The starting design is a 91-residue minibinder with three helices, set against a largely helical surface of an ECF-subfamily RNA polymerase sigma-70 factor from unclassified Oscillospiraceae.

Target: MDDSRIIDLFFERSEQAIKELSTKYGKLAQVICANILKDQEDASECVNDSLFATWNSIPPEKPQSLSAFFIDIARKKALDRYRYNTAERRNSNYDVALDELEECLKASGSPAEECEAEVLTQAIDRFLATLKKQDRIMFVSRYYLSDSVQTIAENTGLKESVVSVRLFRVREKLRTFLRKEKLI

Starting binder: MEEEEKKFLEKIEKGQEEKIKKMVEDYKKELGLDIEVSDEKIDEIHEKIMPIIKELIKKLFGKSEEMSKAFVALNKFRFELKKELIELAKQ

Co-folded model of the target and the binder:
Amino acid sequence: MDDSRIIDLFFERSEQAIKELSTKYGKLAQVICANILKDQEDASECVNDSLFATWNSIPPEKPQSLSAFFIDIARKKALDRYRYNTAERRNSNYDVALDELEECLKASGSPAEECEAEVLTQAIDRFLATLKKQDRIMFVSRYYLSDSVQTIAENTGLKESVVSVRLFRVREKLRTFLRKEKLI
Amino acid sequence: MEEEEKKFLEKIEKGQEEKIKKMVEDYKKELGLDIEVSDEKIDEIHEKIMPIIKELIKKLFGKSEEMSKAFVALNKFRFELKKELIELAKQ
């Protein structure tokens, strides 16, 4: 079926449009998504999502090239899934290291978990010893004493924006340090 | 160092009552508790937590390798406080 007839089916709200689009361009979309994601099941999910996104876009969209329109949607969804996977893994490595720190330290009263928690706490003590005094004070104030950025700024005599930037940099240093220690 | 540590501790102490009230309200929300916590209870929490905070600050300014042990003691206190709030809610 030619592309103009497939577009007509979309405007007629015929679900046959989805079948025709998948038959004609689904394998190409699968290849493109799989090249980005390196996972055939994730790629198939993105292709299916792209079919439904096309259904919801036409009408009112009336693309000059149906293949370009559909493949662009598929590429964008695969890139978004890739960014989510890598951002979740990086956030998982970054935020989870800090969350695991807090959870391990909170649970250190458990005999069954003291061994791994003690290794982590000793590594964090080594890390904190590498920081400049003011950065160490800010880190402890934020994460051990649970102070707001505003309170830390007041207590240290720094601007809030300076505290925020330095805390971000200290967290990045912690992540690098823990990766070198193979604890994350 | 002693003067710097004292000044920092004074700043921490000055704001501590309001911080404890907020901590208790956050724990009530986290635990789904609908209880009233008296001003006397807030004062008791304040008296109990301050020695622990002072020890953490002492280690912070002394650059002690055992600073995380002081943090563990603080988290133990926070954990016991959550259990105490749950018990209050049963009454």

All structures here are computed, and each reported effect rests on a prediction model's rating of the interface, not on an experiment.

From the binder's first helix, Glu4 forms a salt bridge with target Lys133, Phe8 rests on Ile137, and Lys11 hydrogen-bonds to the backbone of Asn155. Binder Lys19 pairs with target Asp147 and bonds to the Leu145 backbone. The second helix lays Leu56, Leu60 and Phe61 along a mostly hydrophobic strip that includes target Ile137, Val140, Tyr144 and Leu145. From the third, Met67 meets target Leu128 and Val140, Ser68 hydrogen-bonds to Asp125, and Phe71 and Arg78 engage Tyr144. This design is the current lead until a mutant outranks it.

## Positions 19 and 74

With arginine in place of Lys19 and asparagine in place of Leu74, the mutant ranks far lower. The model cannot place it with confidence. Arginine keeps the charge that suits target Asp147 but changes its shape, while asparagine brings a polar group to the edge of target Tyr144 and Leu145. Either could be responsible.

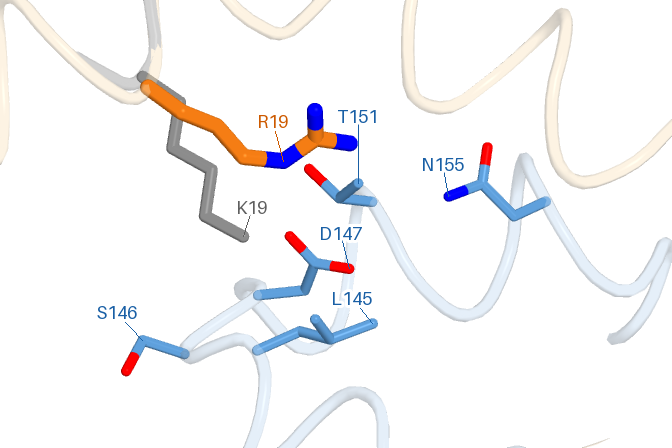
Arginine at 19, overlaid on the earlier pose near target Leu145, Ser146 and Asp147, with the old side chain gray, the new one orange and target residues blue. Here and below, any dashes link polar atoms that lie close in one sampled model; the text goes by what most predictions agree on, which may be fewer bonds.

## Positions 12 and 53

Tyrosine in place of Ile12, together with leucine in place of Ile53, is predicted to weaken binding greatly. No reliable pose emerges. Both isoleucines only graze the target, each near Leu145, so their contacts do little to explain the loss.

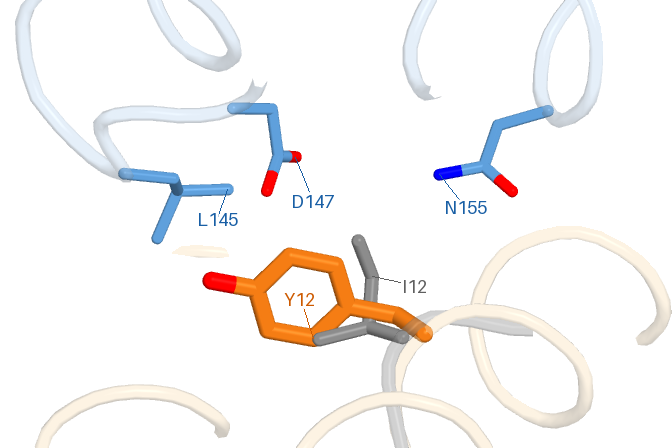
Tyrosine at 12, overlaid on the earlier pose beside target Leu145, Asp147 and Asn155.

## Position 12

Tyrosine in place of Ile12, on its own, scores below the current lead. The ring packs against target Leu145, but the binder shifts: Lys19 loses its bond to that residue's backbone, Leu56 leaves target Val140, and Met67 leaves target Leu128. A bulkier side chain seems to buy one contact at the expense of others. The milder drop also suggests that leucine at 53 adds to the previous mutant's loss.

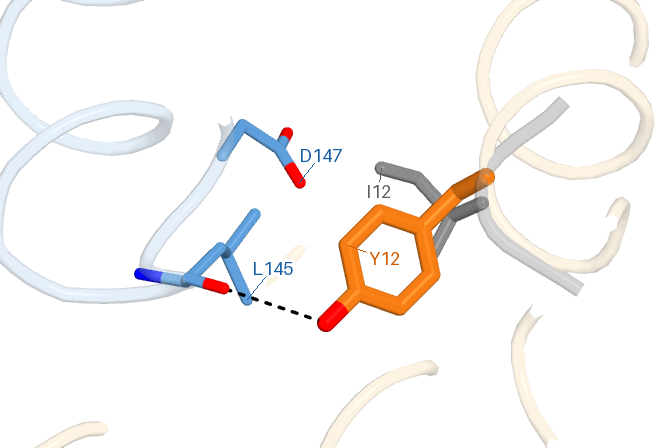
Tyrosine at 12 near target Leu145 and Asp147, with the old binder overlaid on the new pose.

## Position 60

Phenylalanine in place of Leu60 makes the binder much less likely to bind, by the model. Its placement becomes uncertain. The leucine nestles among target Arg136, Ile137 and Val140, and since both side chains are hydrophobic, the larger, flatter ring is probably a problem of shape.

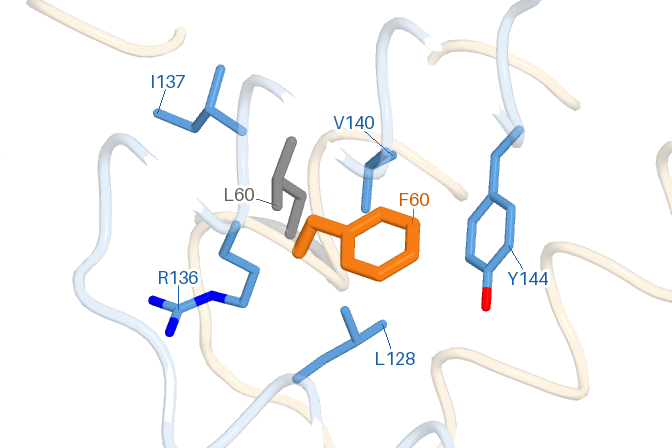
Phenylalanine at 60, overlaid on the earlier pose among target Arg136, Ile137 and Val140.

## Positions 66 and 75

A mutant with proline in place of Glu66 and alanine in place of Asn75 ranks lower. Position 66, in a loop, only brushes target Asp125 before and after, and 75 has no lasting contact. The pose moves, however. Binder Ser68 loses a hydrogen bond to Asp125 while the Met67 backbone gains one, and Leu56 leaves target Tyr144. Proline may constrain the loop, but its effect is not isolated.

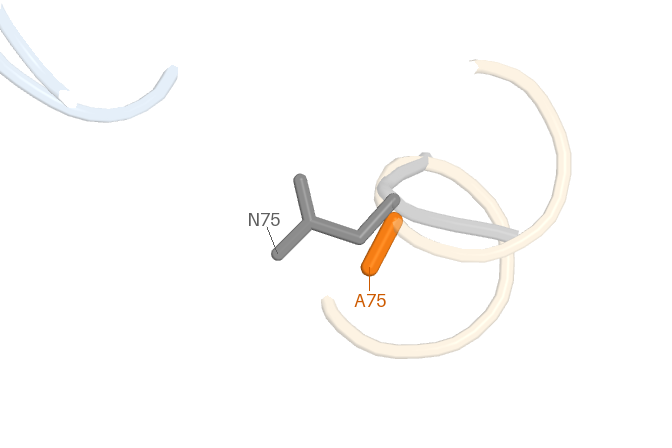
Alanine at 75, with the old binder overlaid on the new pose and no target residue close enough to draw.

## Position 63

Putting leucine in place of Lys63 drops the design far below the current lead in the ranking. The model finds no dependable pose. This loop lysine has no steady hold on the target, so lost contacts cannot account for the result.

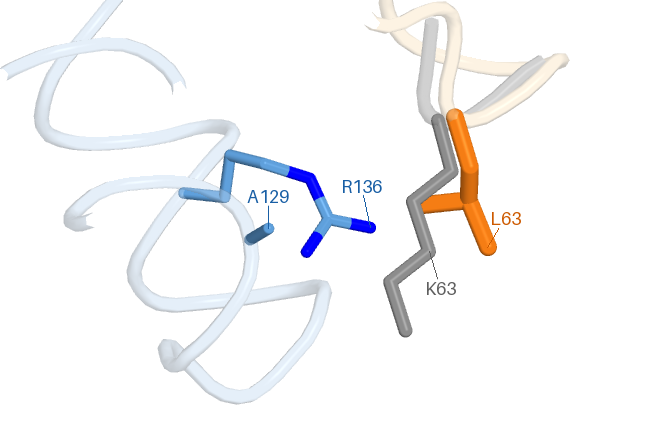
Leucine at 63, overlaid on the earlier pose near target Ala129 and Arg136.

## Positions 68 and 75

Predicted binding weakens sharply with lysine in place of Ser68 and glutamine in place of Asn75. The complex is no longer confidently modelled. The serine sits against target Thr121 and bonds to Asp125 through both side chain and backbone. Lysine offers a complementary charge but may be too long for such close quarters, though the glutamine could also contribute.

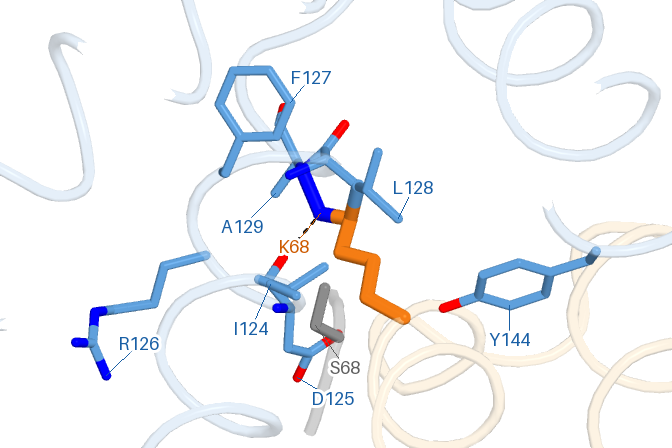
Lysine at 68 beside target Ile124, Asp125 and Leu128.

## Position 75

The mutant carrying leucine in place of Asn75 is less likely to bind, by the model. The pose shifts, yet neither side chain makes steady contact with the target, leaving the decline unexplained.

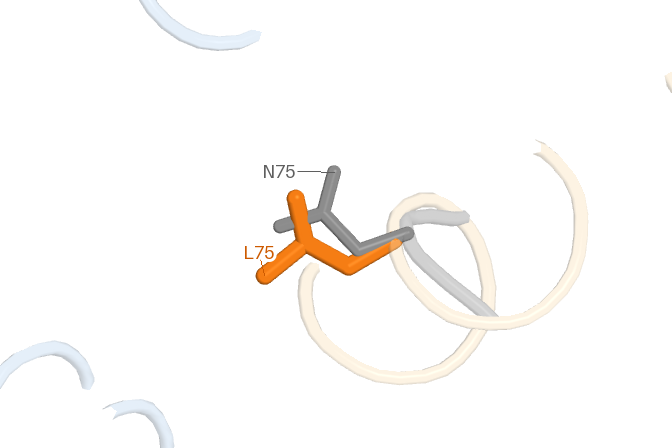
Leucine at 75, with the old binder overlaid on the new pose and no target residue within drawing range.

## Positions 11 and 71

Glutamine in place of Lys11 and glutamate in place of Phe71 together score far below the current lead. No trustworthy pose remains. The phenylalanine packs on target Tyr144, and a carboxylate there would probably be costly to bury. The lysine's bond to the backbone of target Asn155 is also at stake, so the blame cannot be divided.

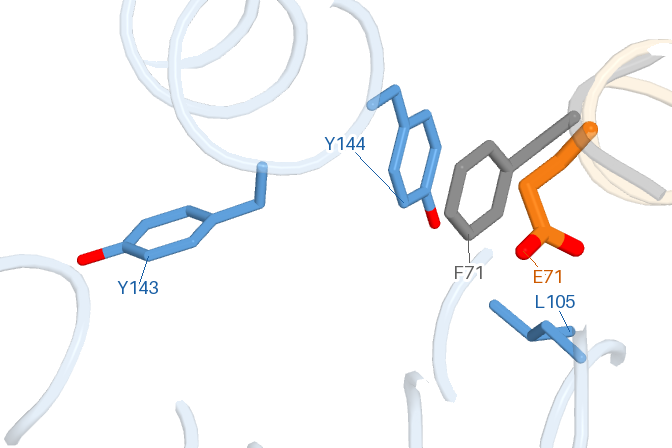
Glutamate at 71, overlaid on the earlier pose near target Tyr143 and Tyr144.

## Positions 53 and 56

With lysine in place of Ile53 and aspartate in place of Leu56, the design ranks much lower. The model cannot settle on a placement. Leu56 covers target Val140, Tyr144 and Leu145, and Ile53 lies at that patch's edge. Charged groups would plausibly lose their surrounding water here with nothing to compensate.

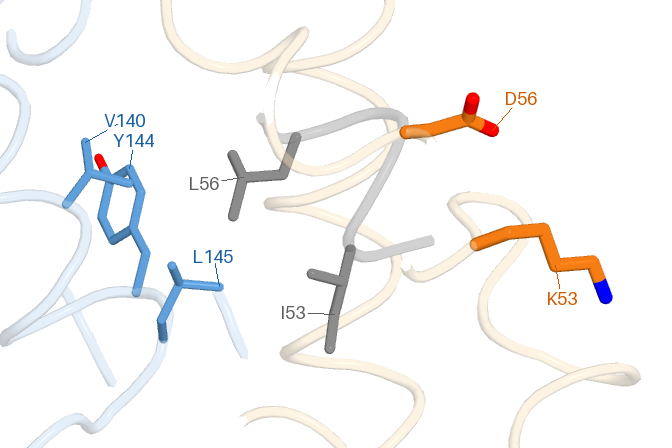
Aspartate at 56 and lysine at 53, overlaid on the earlier pose by target Val140, Tyr144 and Leu145.

## Positions 61 and 72

Alanine in place of both Phe61 and Val72 is predicted to strengthen binding. Where the phenylalanine packs on target Lys133 and Ile137, the alanine instead makes a backbone hydrogen bond to Lys133. Position 72 has no steady contact either way.

The binder resettles, bringing Glu5 against target Lys133 and Phe8 against target Gln134 and Met138. It gives up the Glu4 salt bridge, the Lys11 bond to target Asn155 and the packing of Leu56 on target Tyr144. Removing the ring may let the backbone approach more closely, although neither substitution is tested alone. Both carry forward in the new current lead.

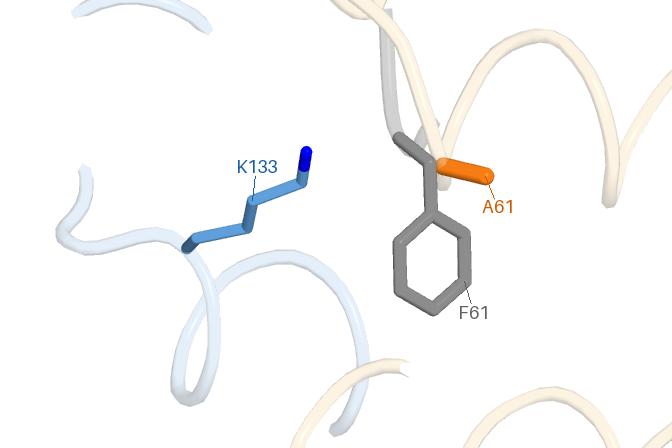
Alanine at 61 beside target Lys133, with the old binder overlaid on the new pose.

## Position 5

Tyrosine in place of Glu5 scores far below this new lead. The ring still touches target Lys133 but exchanges Ile137 for Gln134. Meanwhile binder Phe8 loses target Gln134, Ile12 loses target Ser141, and the Leu60 backbone loses its bond to Lys133. The ring may crowd its neighbours, and it removes a negative charge beside the target's lysine.

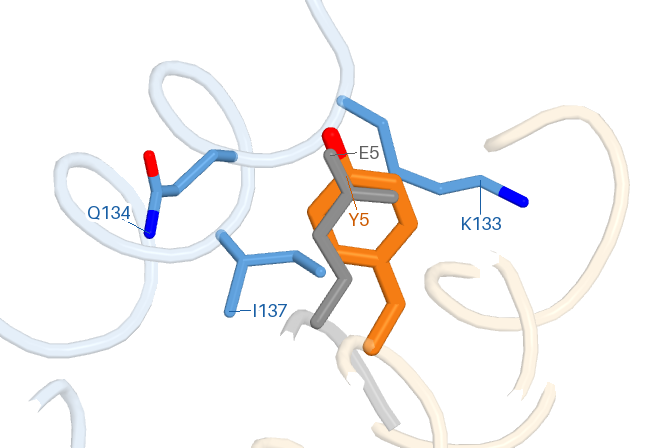
Tyrosine at 5 with target Lys133, Gln134 and Ile137.

## Positions 71 and 78

A mutant bearing methionine in place of Phe71 and tryptophan in place of Arg78 is far less likely to bind, by the model. Methionine keeps the ring's partners in the current lead, target Leu128, Val140 and Tyr144. Tryptophan loses the arginine's bond to the Tyr144 backbone and finds no steady substitute. As the pose shifts, binder Gln16 also loses its bond to target Asp147. The missing arginine is a reasonable suspect, but methionine may fill its site less well.

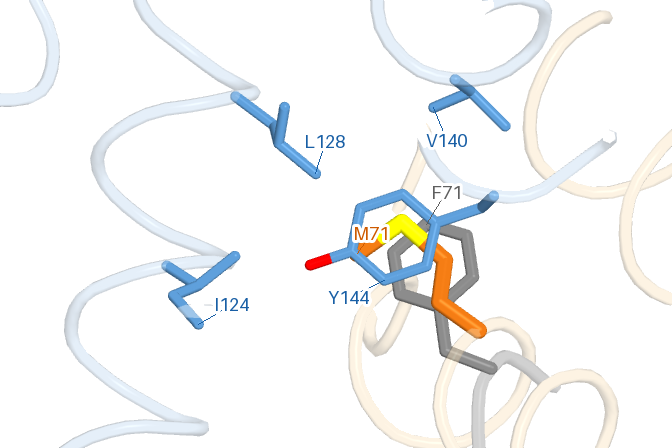
Methionine at 71 among target Ile124, Leu128, Val140 and Tyr144.

## Positions 9 and 56

Phenylalanine in place of Leu9, combined with lysine in place of Leu56, ranks far lower. The resulting pose is unreliable. In the current lead these leucines rest on target Ile137 and Leu145, respectively. Extra bulk at 9 could interfere, and a charge at 56 again faces a hydrophobic surface.

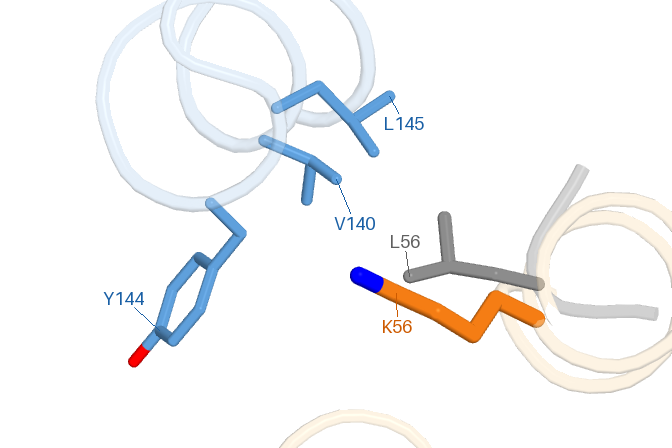
Lysine at 56, overlaid on the earlier pose near target Val140, Tyr144 and Leu145.

## Positions 26 and 30

Tyrosine in place of Asp26 and aspartate in place of Glu30 leave the ranking about level. Position 26 has no steady target contact in either form. In a shifted pose, the shorter acid at 30 gives up packing on target Arg89 and lies near the like-charged Asp95. This region seems tolerant, and the current lead is retained.

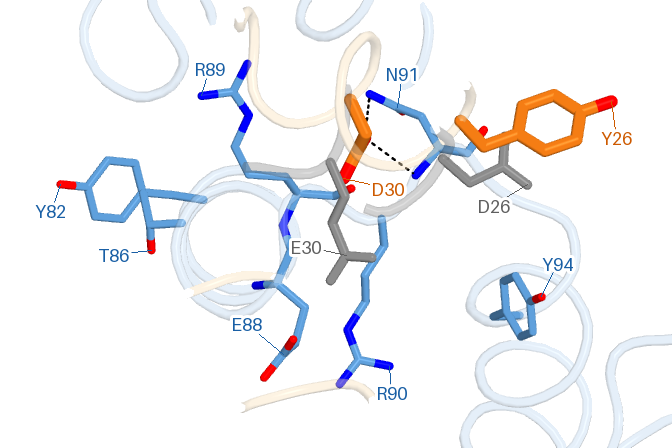
Aspartate at 30 and tyrosine at 26 near target Glu88, Arg89 and Tyr94.

## Position 56

With isoleucine in place of Leu56, the mutant scores above the current lead. The leucine packs on target Leu145, whereas isoleucine only skims Val140 and Leu145 in a shifted pose. Direct contacts do not explain the gain, though branching nearer the backbone may help the helix seat while keeping the site nonpolar. This mutant becomes the current lead.

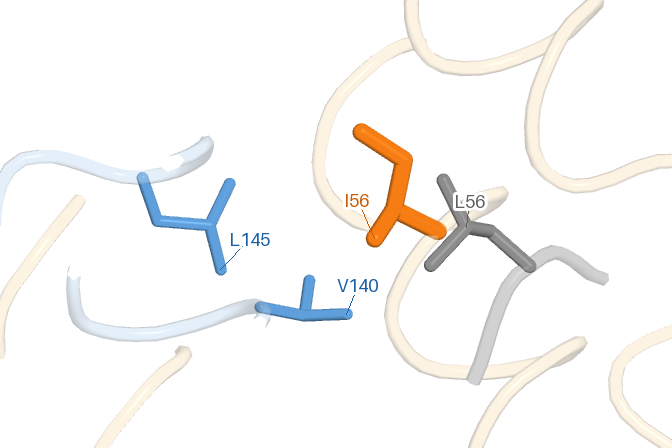
Isoleucine at 56 beside target Val140 and Leu145.

## Position 67

Alanine in place of Met67 is predicted to weaken binding considerably. Methionine packs on target Leu128 and bonds to Asp125 through its backbone, while alanine is left just grazing Asp125 and Tyr144. The binder shifts, gaining a salt bridge from Glu5 to target Lys133 but losing the Gly62 backbone bond to that residue, along with Phe8's packing on target Met138. The long side chain appears to anchor this end of the third helix.

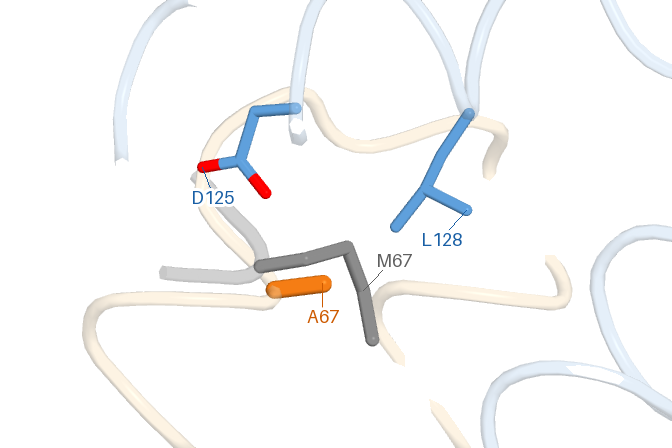
Alanine at 67 near target Asp125 and Leu128.

## The resulting design

The best design carries alanine in place of Phe61 and Val72, and isoleucine in place of Leu56. It ranks far above the start, with a confidently predicted interface.

Final binder: MEEEEKKFLEKIEKGQEEKIKKMVEDYKKELGLDIEVSDEKIDEIHEKIMPIIKEIIKKLAGKSEEMSKAFAALNKFRFELKKELIELAKQ

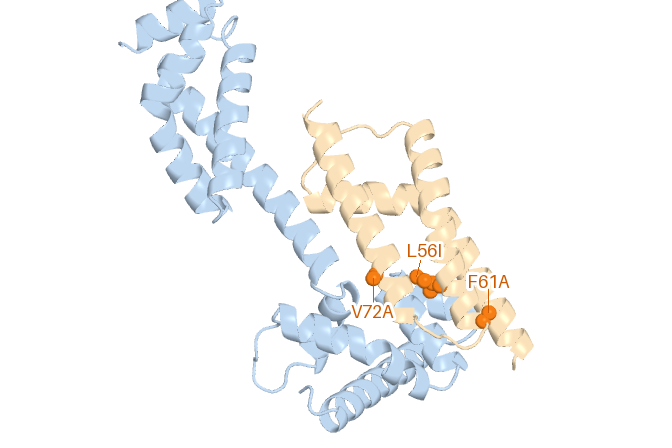
The final complex, with the target pale blue, the binder pale orange and side chains that differ from the start as orange spheres.

## What the predictions favor

The predictions favor well-fitted hydrophobic side chains along the target's strip from Leu128 to Leu145. Binder Leu60 against Ile137 and Val140, and Met67 against Leu128, have the clearest support from single substitutions. Phe71 covers target Val140 and Tyr144, while Phe8, Leu9 and Ile12 extend the packing over Ile137, Met138 and Ser141. At binder position 56, isoleucine is preferred to leucine.

Polar partners border this core. The binder backbone from 60 to 62, with a small alanine at 61, bonds to target Lys133, and Glu5 lies alongside it. Binder Ser64 meets target Arg136, Ser68 meets Asp125, Gln16 and Lys19 meet Asp147, and Arg78 reaches the Tyr144 backbone. Most of these roles are inferred from structures or paired substitutions.

The model disfavors aromatic rings at binder positions 5, 12 and 60, alanine at 67 and, less certainly, charges at 56 or 71. It also penalizes leucine at 63 and 75, so a position without steady target contact is not necessarily free to change.